# Reviewing a nanobody against an acylphosphatase, one variant at a time

The target is an acylphosphatase from Methylococcaceae.

Target sequence, possibly one domain of the full protein: MNTIHIIVSGRVQGVYFRAHTKKQAIKQGITGFVSNKKDGSVEIVACANQQSLDSFVSWCNKGPLLAKVSNVLVNDHSITESFTQFEIR

Starting nanobody, numbered sequentially from its first residue like the target: EVQLVESGGGLVQTGDSLRLSCAASGSITSGAIYAWFRQAPGKQRELVARVENANSIYYADFAKVRFTISRDTAKQTVYLQMSSLRPEDTAVYYCAVDDGVGSYWGQGTQVTVSS

A model of the two together, with the target as the first chain:
């Protein structure tokens, strides 16, 4: 189980990115959260096995059909919070 | 069980205008985003325009001047008015809707512009 921090940039707000992220996360057994940042990007914290995280990051590079993703920045995340579900914040 | 039906395509000459329509049936939430995409032979499908409401409209660069997207909220219908058509506009035009619950595609309508 690993936890990663993802920042998705581009035309990614106002396109239901967060709703589709939650749907994708549930399908792939990912816990954590997604939120809109003030700078127009989408922030995701995702916790799962590495195979699930790799697939999830691949999805983030595409996004929902109306998004135009320009960059996906991924870092290892050292947080003490544990997650039991995936939330929109 | 949302269905999208496009209409209005056809064969036209360079310089002509066409109006595409797309009617959605079934339950779509009030915040839905309607869009037009197109796919020319041998090319990737590309966004033409999208609309959520009067203050949230986007056009691809090639469409900004010549195309206008609009919607009739009561009828769950989106339109694409295309003017000054060129041979490079030849493509299958697809309607798409995303309402946050689902993403839906029409089967497409062919637009062919002869030189």

Every structure here is a computer prediction, and the verdicts on binding come from scoring the interfaces in those predictions, not from measurement.

## 1. A35→D with S103→A

The first variant carried two mutations. Binder residue A35, in CDR1, made only slight contact with the target's L66. S103, in CDR3, sat against L65, in the same target loop. The pair put a negative charge at the first position and removed a hydroxyl at the second.

This variant was presumably a weaker binder than the template, so the starting design was kept. No reliable placement emerged for either new side chain, so there are no new contacts to read. One plausible cause is the charge of D35 beside greasy L66, but the two mutations were not separated, and A103 may have contributed.

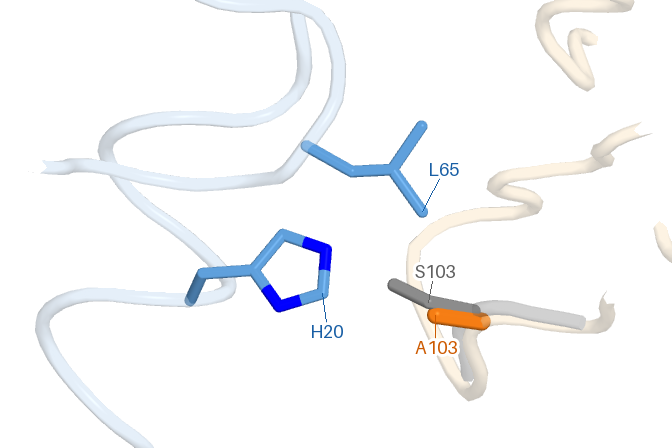
Close-up of S103→A laid onto the earlier design's pose, near target residues H20 and L65, with the old side chain gray, the new one orange and the target blue. Only one of the repeated predictions is pictured each time, with dashes for its possible hydrogen bonds; the description keeps to bonds found in a majority of the models.

## 2. G100→A

G100 lies in CDR3, where it lightly touched the target's Y16 in a loop and A19 and H20 in a helix. Alanine adds a single methyl group, about the smallest change a glycine can undergo.

Predicted binding to the target was examined for G100→A, and the result was a loss relative to the template, which stayed as it was. The new residue had no dependable modelled position, so the contacts do not explain the loss. At most, it suggests that this spot had little room to spare in that version of the loop.

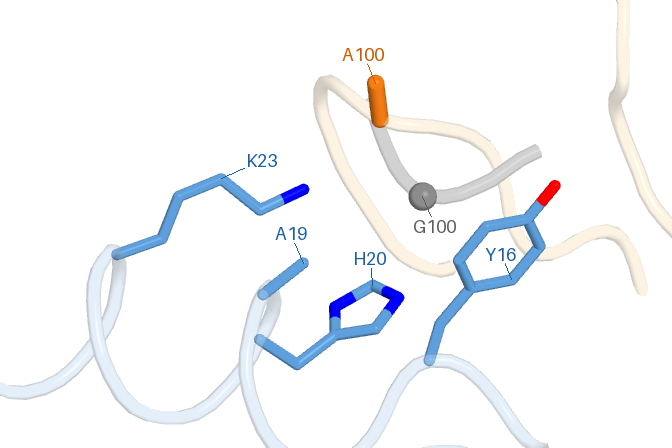
Close-up of G100→A, with target residues Y16, A19, H20 and K23 drawn.

## 3. G100→F

The same glycine was next replaced by phenylalanine. The template still had G100 lightly touching Y16, A19 and H20, and the mutation put a large aromatic ring in place of a residue with no side chain. A ring could in principle stack on Y16, but it also needs space.

It was G100→F that was being evaluated, and the result was a looser predicted binder of the target than the template. The mutation was not carried forward. Again the model gave no trustworthy position for the new side chain. Sheer bulk is the likeliest problem, though without a settled pose that remains a guess.

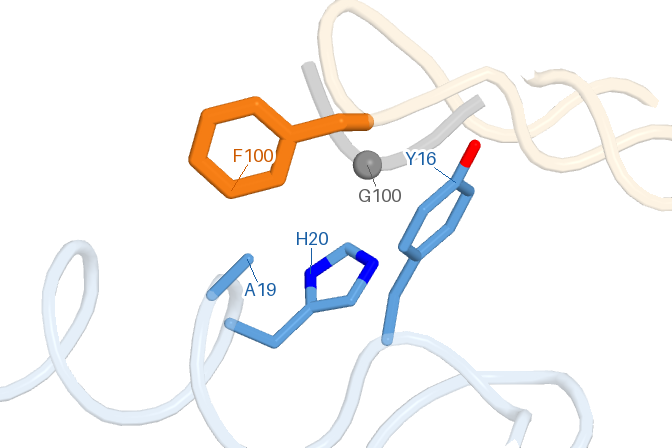
Close-up of G100→F, with target residues Y16, A19 and H20 drawn.

## 4. Y58→F

Y58 is in CDR2 and made light contact with the target's R11, a positively charged loop residue. Phenylalanine keeps the aromatic ring and loses only the hydroxyl, so this variant asked whether that polar group mattered.

Versus the template, the Y58→F variant was probably an equally good binder, and the template was left unchanged. F58 kept the same light contact with R11. The ring seems to supply whatever this position contributes, with the hydroxyl adding little.

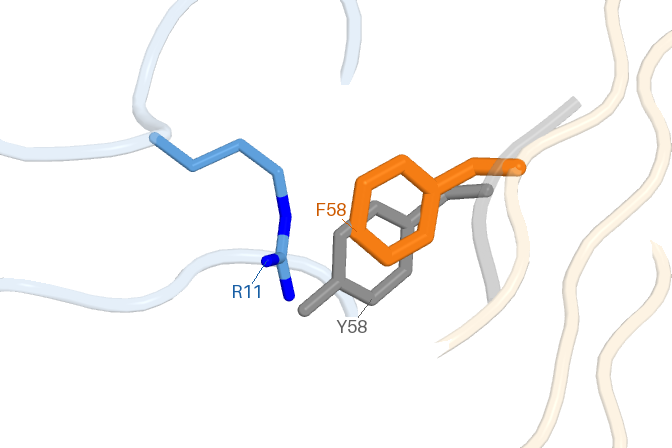
Close-up of Y58→F, with target residue R11 drawn.

## 5. S103→G

S103, in CDR3, was still resting against L65 of the target. Glycine removes the side chain altogether, giving up that contact surface and leaving the backbone more flexible.

When introduced into this binder, S103→G improved predicted binding to the target, and G103 became part of the template. The new residue made only faint contact with H20 and L65. Less contact does not account for a gain, so the cause stays open; a polar serine may simply have been a poor partner for a leucine.

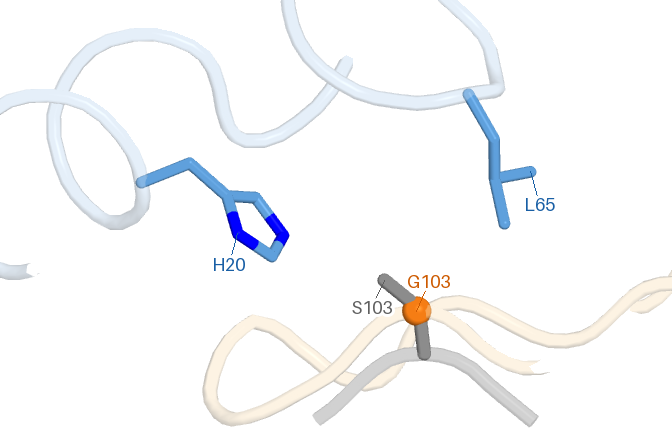
Close-up of S103→G, with target residues H20 and L65 drawn.

## 6. D98→V with G100→A and V101→E

Three CDR3 mutations came together. D98 lay against the target's Y16, H20, L65 and L66 and was hydrogen-bonded to H20. G100 lightly touched Y16, A19 and H20. V101 made a hydrogen bond to K23, a helix residue, through its backbone, leaving its greasy side chain without a role in that bond.

For the D98→V, G100→A, V101→E mutant, predicted target binding was enhanced, and all three mutations were carried forward. V98 kept its contact with Y16, L65 and L66 but gave up the hydrogen bond to H20. A100 now rested on Y16, E101 formed a salt bridge with K23, and the backbone of neighboring D99 gained a hydrogen bond to H20.

A greasy residue among leucines and an acid facing a lysine are both sensible matches. Still, the gain belongs to the set: no single mutation can be credited, and G100→A had lost ground when tried alone in the earlier loop.

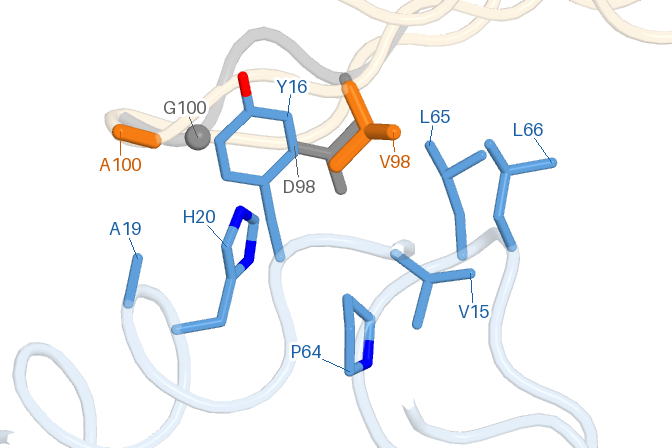
Close-up of D98→V and G100→A, with target residues V15, Y16, A19, H20, P64, L65 and L66 drawn.

## 7. I33→L

I33, in CDR1, sat against the target's Y16 and L66, a largely hydrophobic patch. Leucine has the same number of atoms and the same greasy character, but its side chain branches at a different point.

The I33→L variant was presumably a weaker binder than the template, so I33 stayed. L33 touched Y16 and L66 as before and added V15, so the contact list does not explain the loss. Since size and polarity barely changed, the difference in shape is the natural suspect.

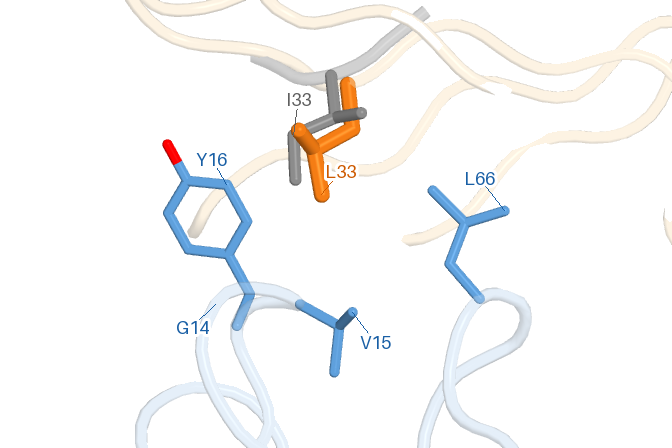
Close-up of I33→L, with target residues G14, V15, Y16 and L66 drawn.

## 8. R50→D

R50, in CDR2, stood close to the target's R11, placing two positive charges near each other. Aspartate is shorter and reverses the charge on the binder's side.

Predicted binding to the target was again the test, and for R50→D the result was a gain over the template. D50 was carried forward. It formed a salt bridge with R11 and also touched L66, while framework residue F37 of the binder gained contact with L65. Replacing a repulsion with an attraction is the likely reason.

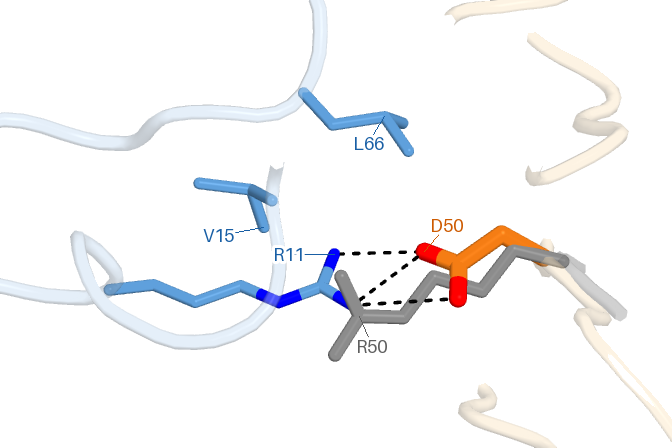
Close-up of R50→D, with target residues R11, V15 and L66 drawn.

## 9. E101→R

E101, now part of the template's CDR3, held a salt bridge with the target's K23. Arginine is longer and carries the opposite charge, so the mutation set two positive groups facing each other.

It was E101→R that was being evaluated, and the result was predicted to be a far looser binder of the target than the template, which kept E101. The salt bridge was gone, and only a hydrogen bond from the backbone of R101 to K23 took its place. Lost attraction, with repulsion probably added, fits so large a drop.

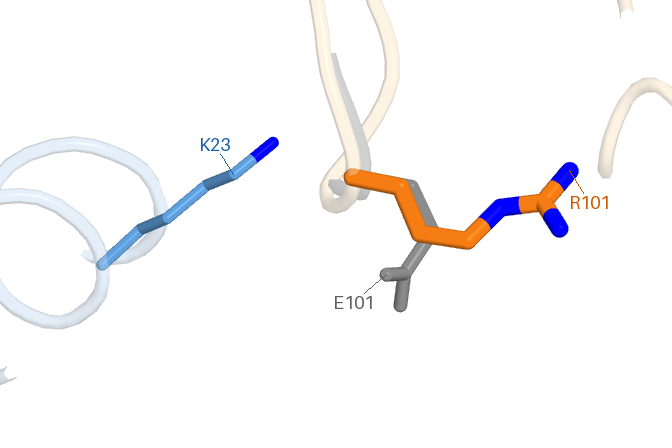
Close-up of E101→R, with target residue K23 drawn.

## 10. D99→A

D99, in CDR3, met the target's H20 through a backbone hydrogen bond. Its side chain had no listed contact of its own, so on paper alanine could have preserved the interaction.

Versus the template, the D99→A variant was probably much the weaker binder, and D99 was retained. A99 did keep the backbone bond to H20, but the surroundings changed. E101 exchanged its salt bridge with K23 for a backbone hydrogen bond, A96 lost its contact with L65, and V98 no longer touched H20. Losing the charge pairing next door probably accounts for part of the drop; why the D99 side chain matters to it is not clear from the contacts.

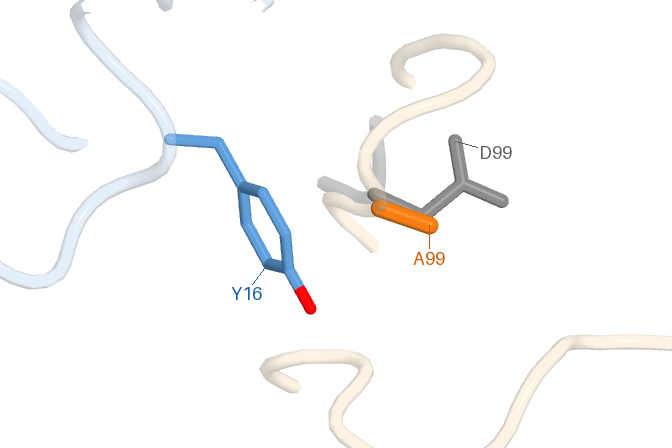
Close-up of D99→A, with target residue Y16 drawn.

## 11. I33→V

I33 was still seated against the target's Y16 and L66. Valine is equally hydrophobic in kind but one carbon shorter, which made this a test of size.

When introduced into this binder, I33→V strongly impaired predicted binding to the target, and isoleucine remained in the template. V33 touched the same two residues, so the contacts alone do not show what went wrong. The smaller side chain may fill the greasy patch less completely.

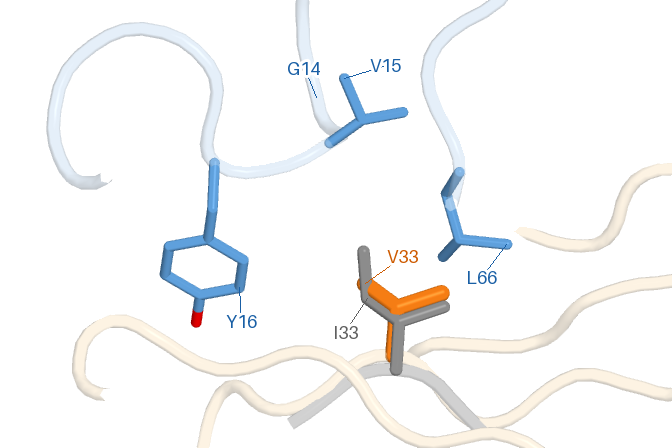
Close-up of I33→V, with target residues G14, V15, Y16 and L66 drawn.

## 12. E52→K with A54→P

Both mutations fell in CDR2, at positions with no lasting contact with the target. E52→K reversed a charge, and A54→P replaced a small residue with a rigid one.

For the E52→K, A54→P mutant, predicted target binding was enhanced, and both mutations entered the template. K52 lightly touched the target's Y16, while P54 still met nothing. Such slight contact explains little of the gain, and the pair was never split, so the credit is shared.

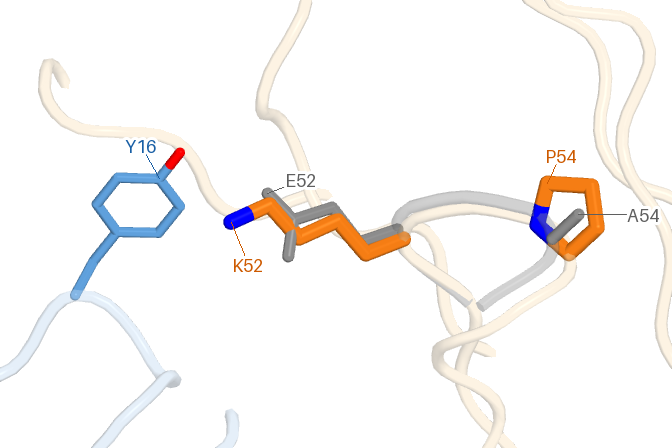
Close-up of E52→K and A54→P, with target residue Y16 drawn.

## 13. G31→E

G31, in CDR1, made a hydrogen bond to the target's Y16 through its backbone. Glutamate adds a long, charged side chain while leaving a backbone able to make the same bond.

The G31→E variant presumably bound on par with the template, which was not changed. E31 kept the backbone hydrogen bond to Y16, and its side chain found no partner. Since the interaction does not depend on the side chain, parity is reasonable.

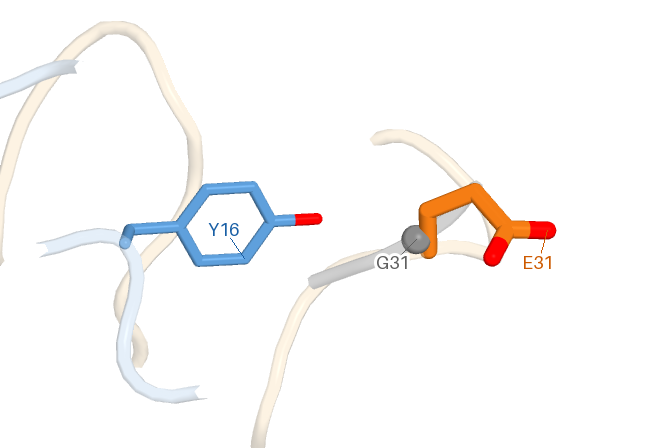
Close-up of G31→E, with target residue Y16 drawn.

## 14. N55→D

N55 lies in CDR2 and had no stable contact with the target. Aspartate is nearly the same size but adds a negative charge.

Predicted binding to the target was examined for N55→D, and the result was parity with the template, which kept N55. D55 made no lasting contact either. The charge was probably too far from any partner to matter.

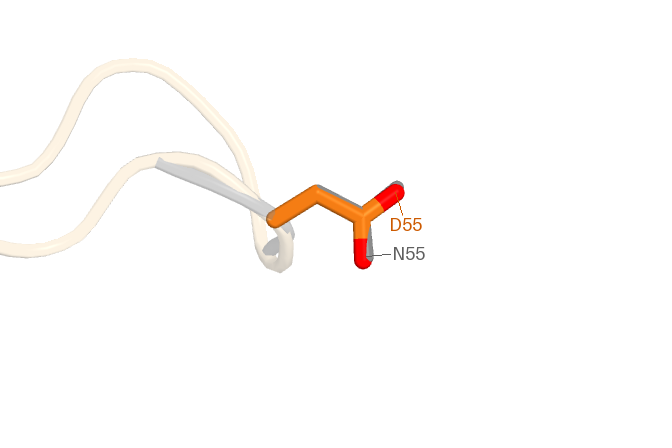
Close-up of N55→D, with no target residue close enough to be drawn.

## 15. S56→N

S56, the next residue in CDR2, was likewise without a steady target contact. Asparagine is larger and still polar.

It was S56→N that was being evaluated, and the result was predicted to be as tight a binder of the target as the template. The mutation was not adopted. N56 reached nothing on the target, which is consistent with a position outside the working interface.

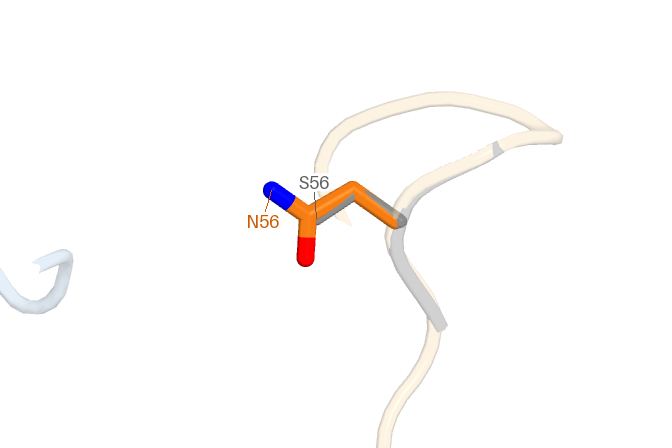
Close-up of S56→N, with no target residue close enough to be drawn.

## 16. A100→I with E101→A

Two neighboring CDR3 residues changed. A100 rested on the target's Y16, and E101 held its salt bridge with K23. The pair enlarged the greasy side chain and removed the charged one.

Versus the template, the A100→I, E101→A variant was probably the weaker binder, and neither mutation was kept. I100 touched A19 as well as Y16, but A101 was left with only a backbone hydrogen bond to K23. The lost salt bridge is the likelier cause, though the isoleucine was not tested alone.

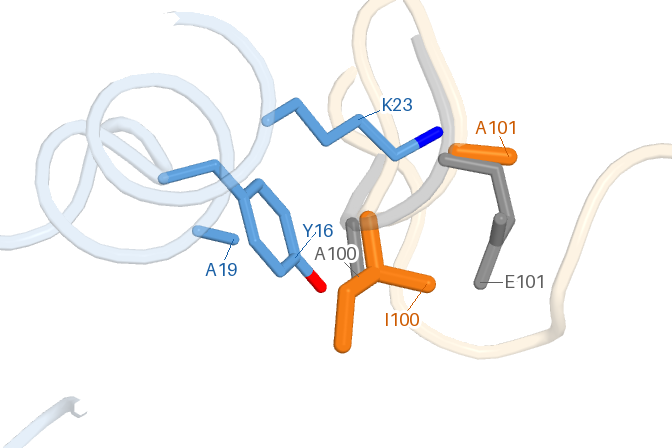
Close-up of A100→I and E101→A, with target residues Y16, A19 and K23 drawn.

## The final design

The best design was the template as it stood after E52→K and A54→P. It differs from the start by R50→D, E52→K, A54→P, D98→V, G100→A, V101→E and S103→G, and is predicted to bind far better.

Final nanobody sequence: EVQLVESGGGLVQTGDSLRLSCAASGSITSGAIYAWFRQAPGKQRELVADVKNPNSIYYADFAKVRFTISRDTAKQTVYLQMSSLRPEDTAVYYCAVVDAEGGYWGQGTQVTVSS

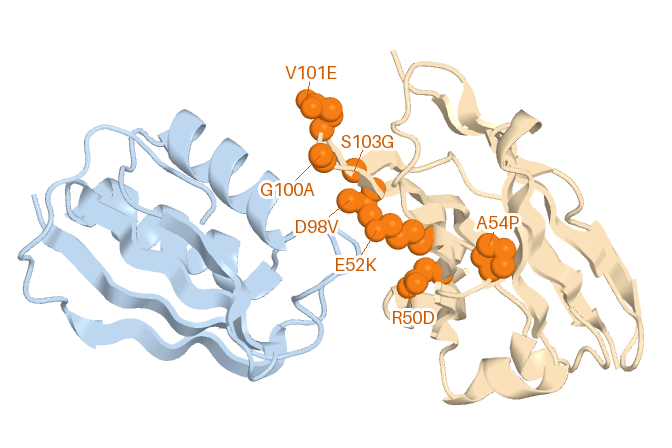
The whole final complex, with the target pale blue, the binder pale orange and the side chains that differ from the start shown as orange spheres.

## What this target wants from a binder

The predictions favor a greasy center flanked by acids. The target's Y16, L65 and L66 call for hydrophobic side chains: I33 and V98 serve there, with A96, F37 and W105 also touching the leucines. Position 33 was exacting, since both leucine and valine cost predicted binding.

The target's positive charges call for negative partners. D50 pairs with R11, and E101 with K23; arginine at 101 was much worse. D99 is also best kept, although its visible bond comes from the backbone.

Small residues look safest at 100 and 103. Phenylalanine at 100 lost ground, and alanine there succeeded only alongside V98 and E101. Glycine at 103 helped, for reasons the contacts do not show.

An aromatic ring at 58 is enough beside R11. Positions 31, 55 and 56 tolerated change without gain, while K52 and P54 are supported only as a pair. Above all, the predictions advise against positive charge facing R11 or K23, and against trimming I33. Whether any of these designs truly binds remains unknown.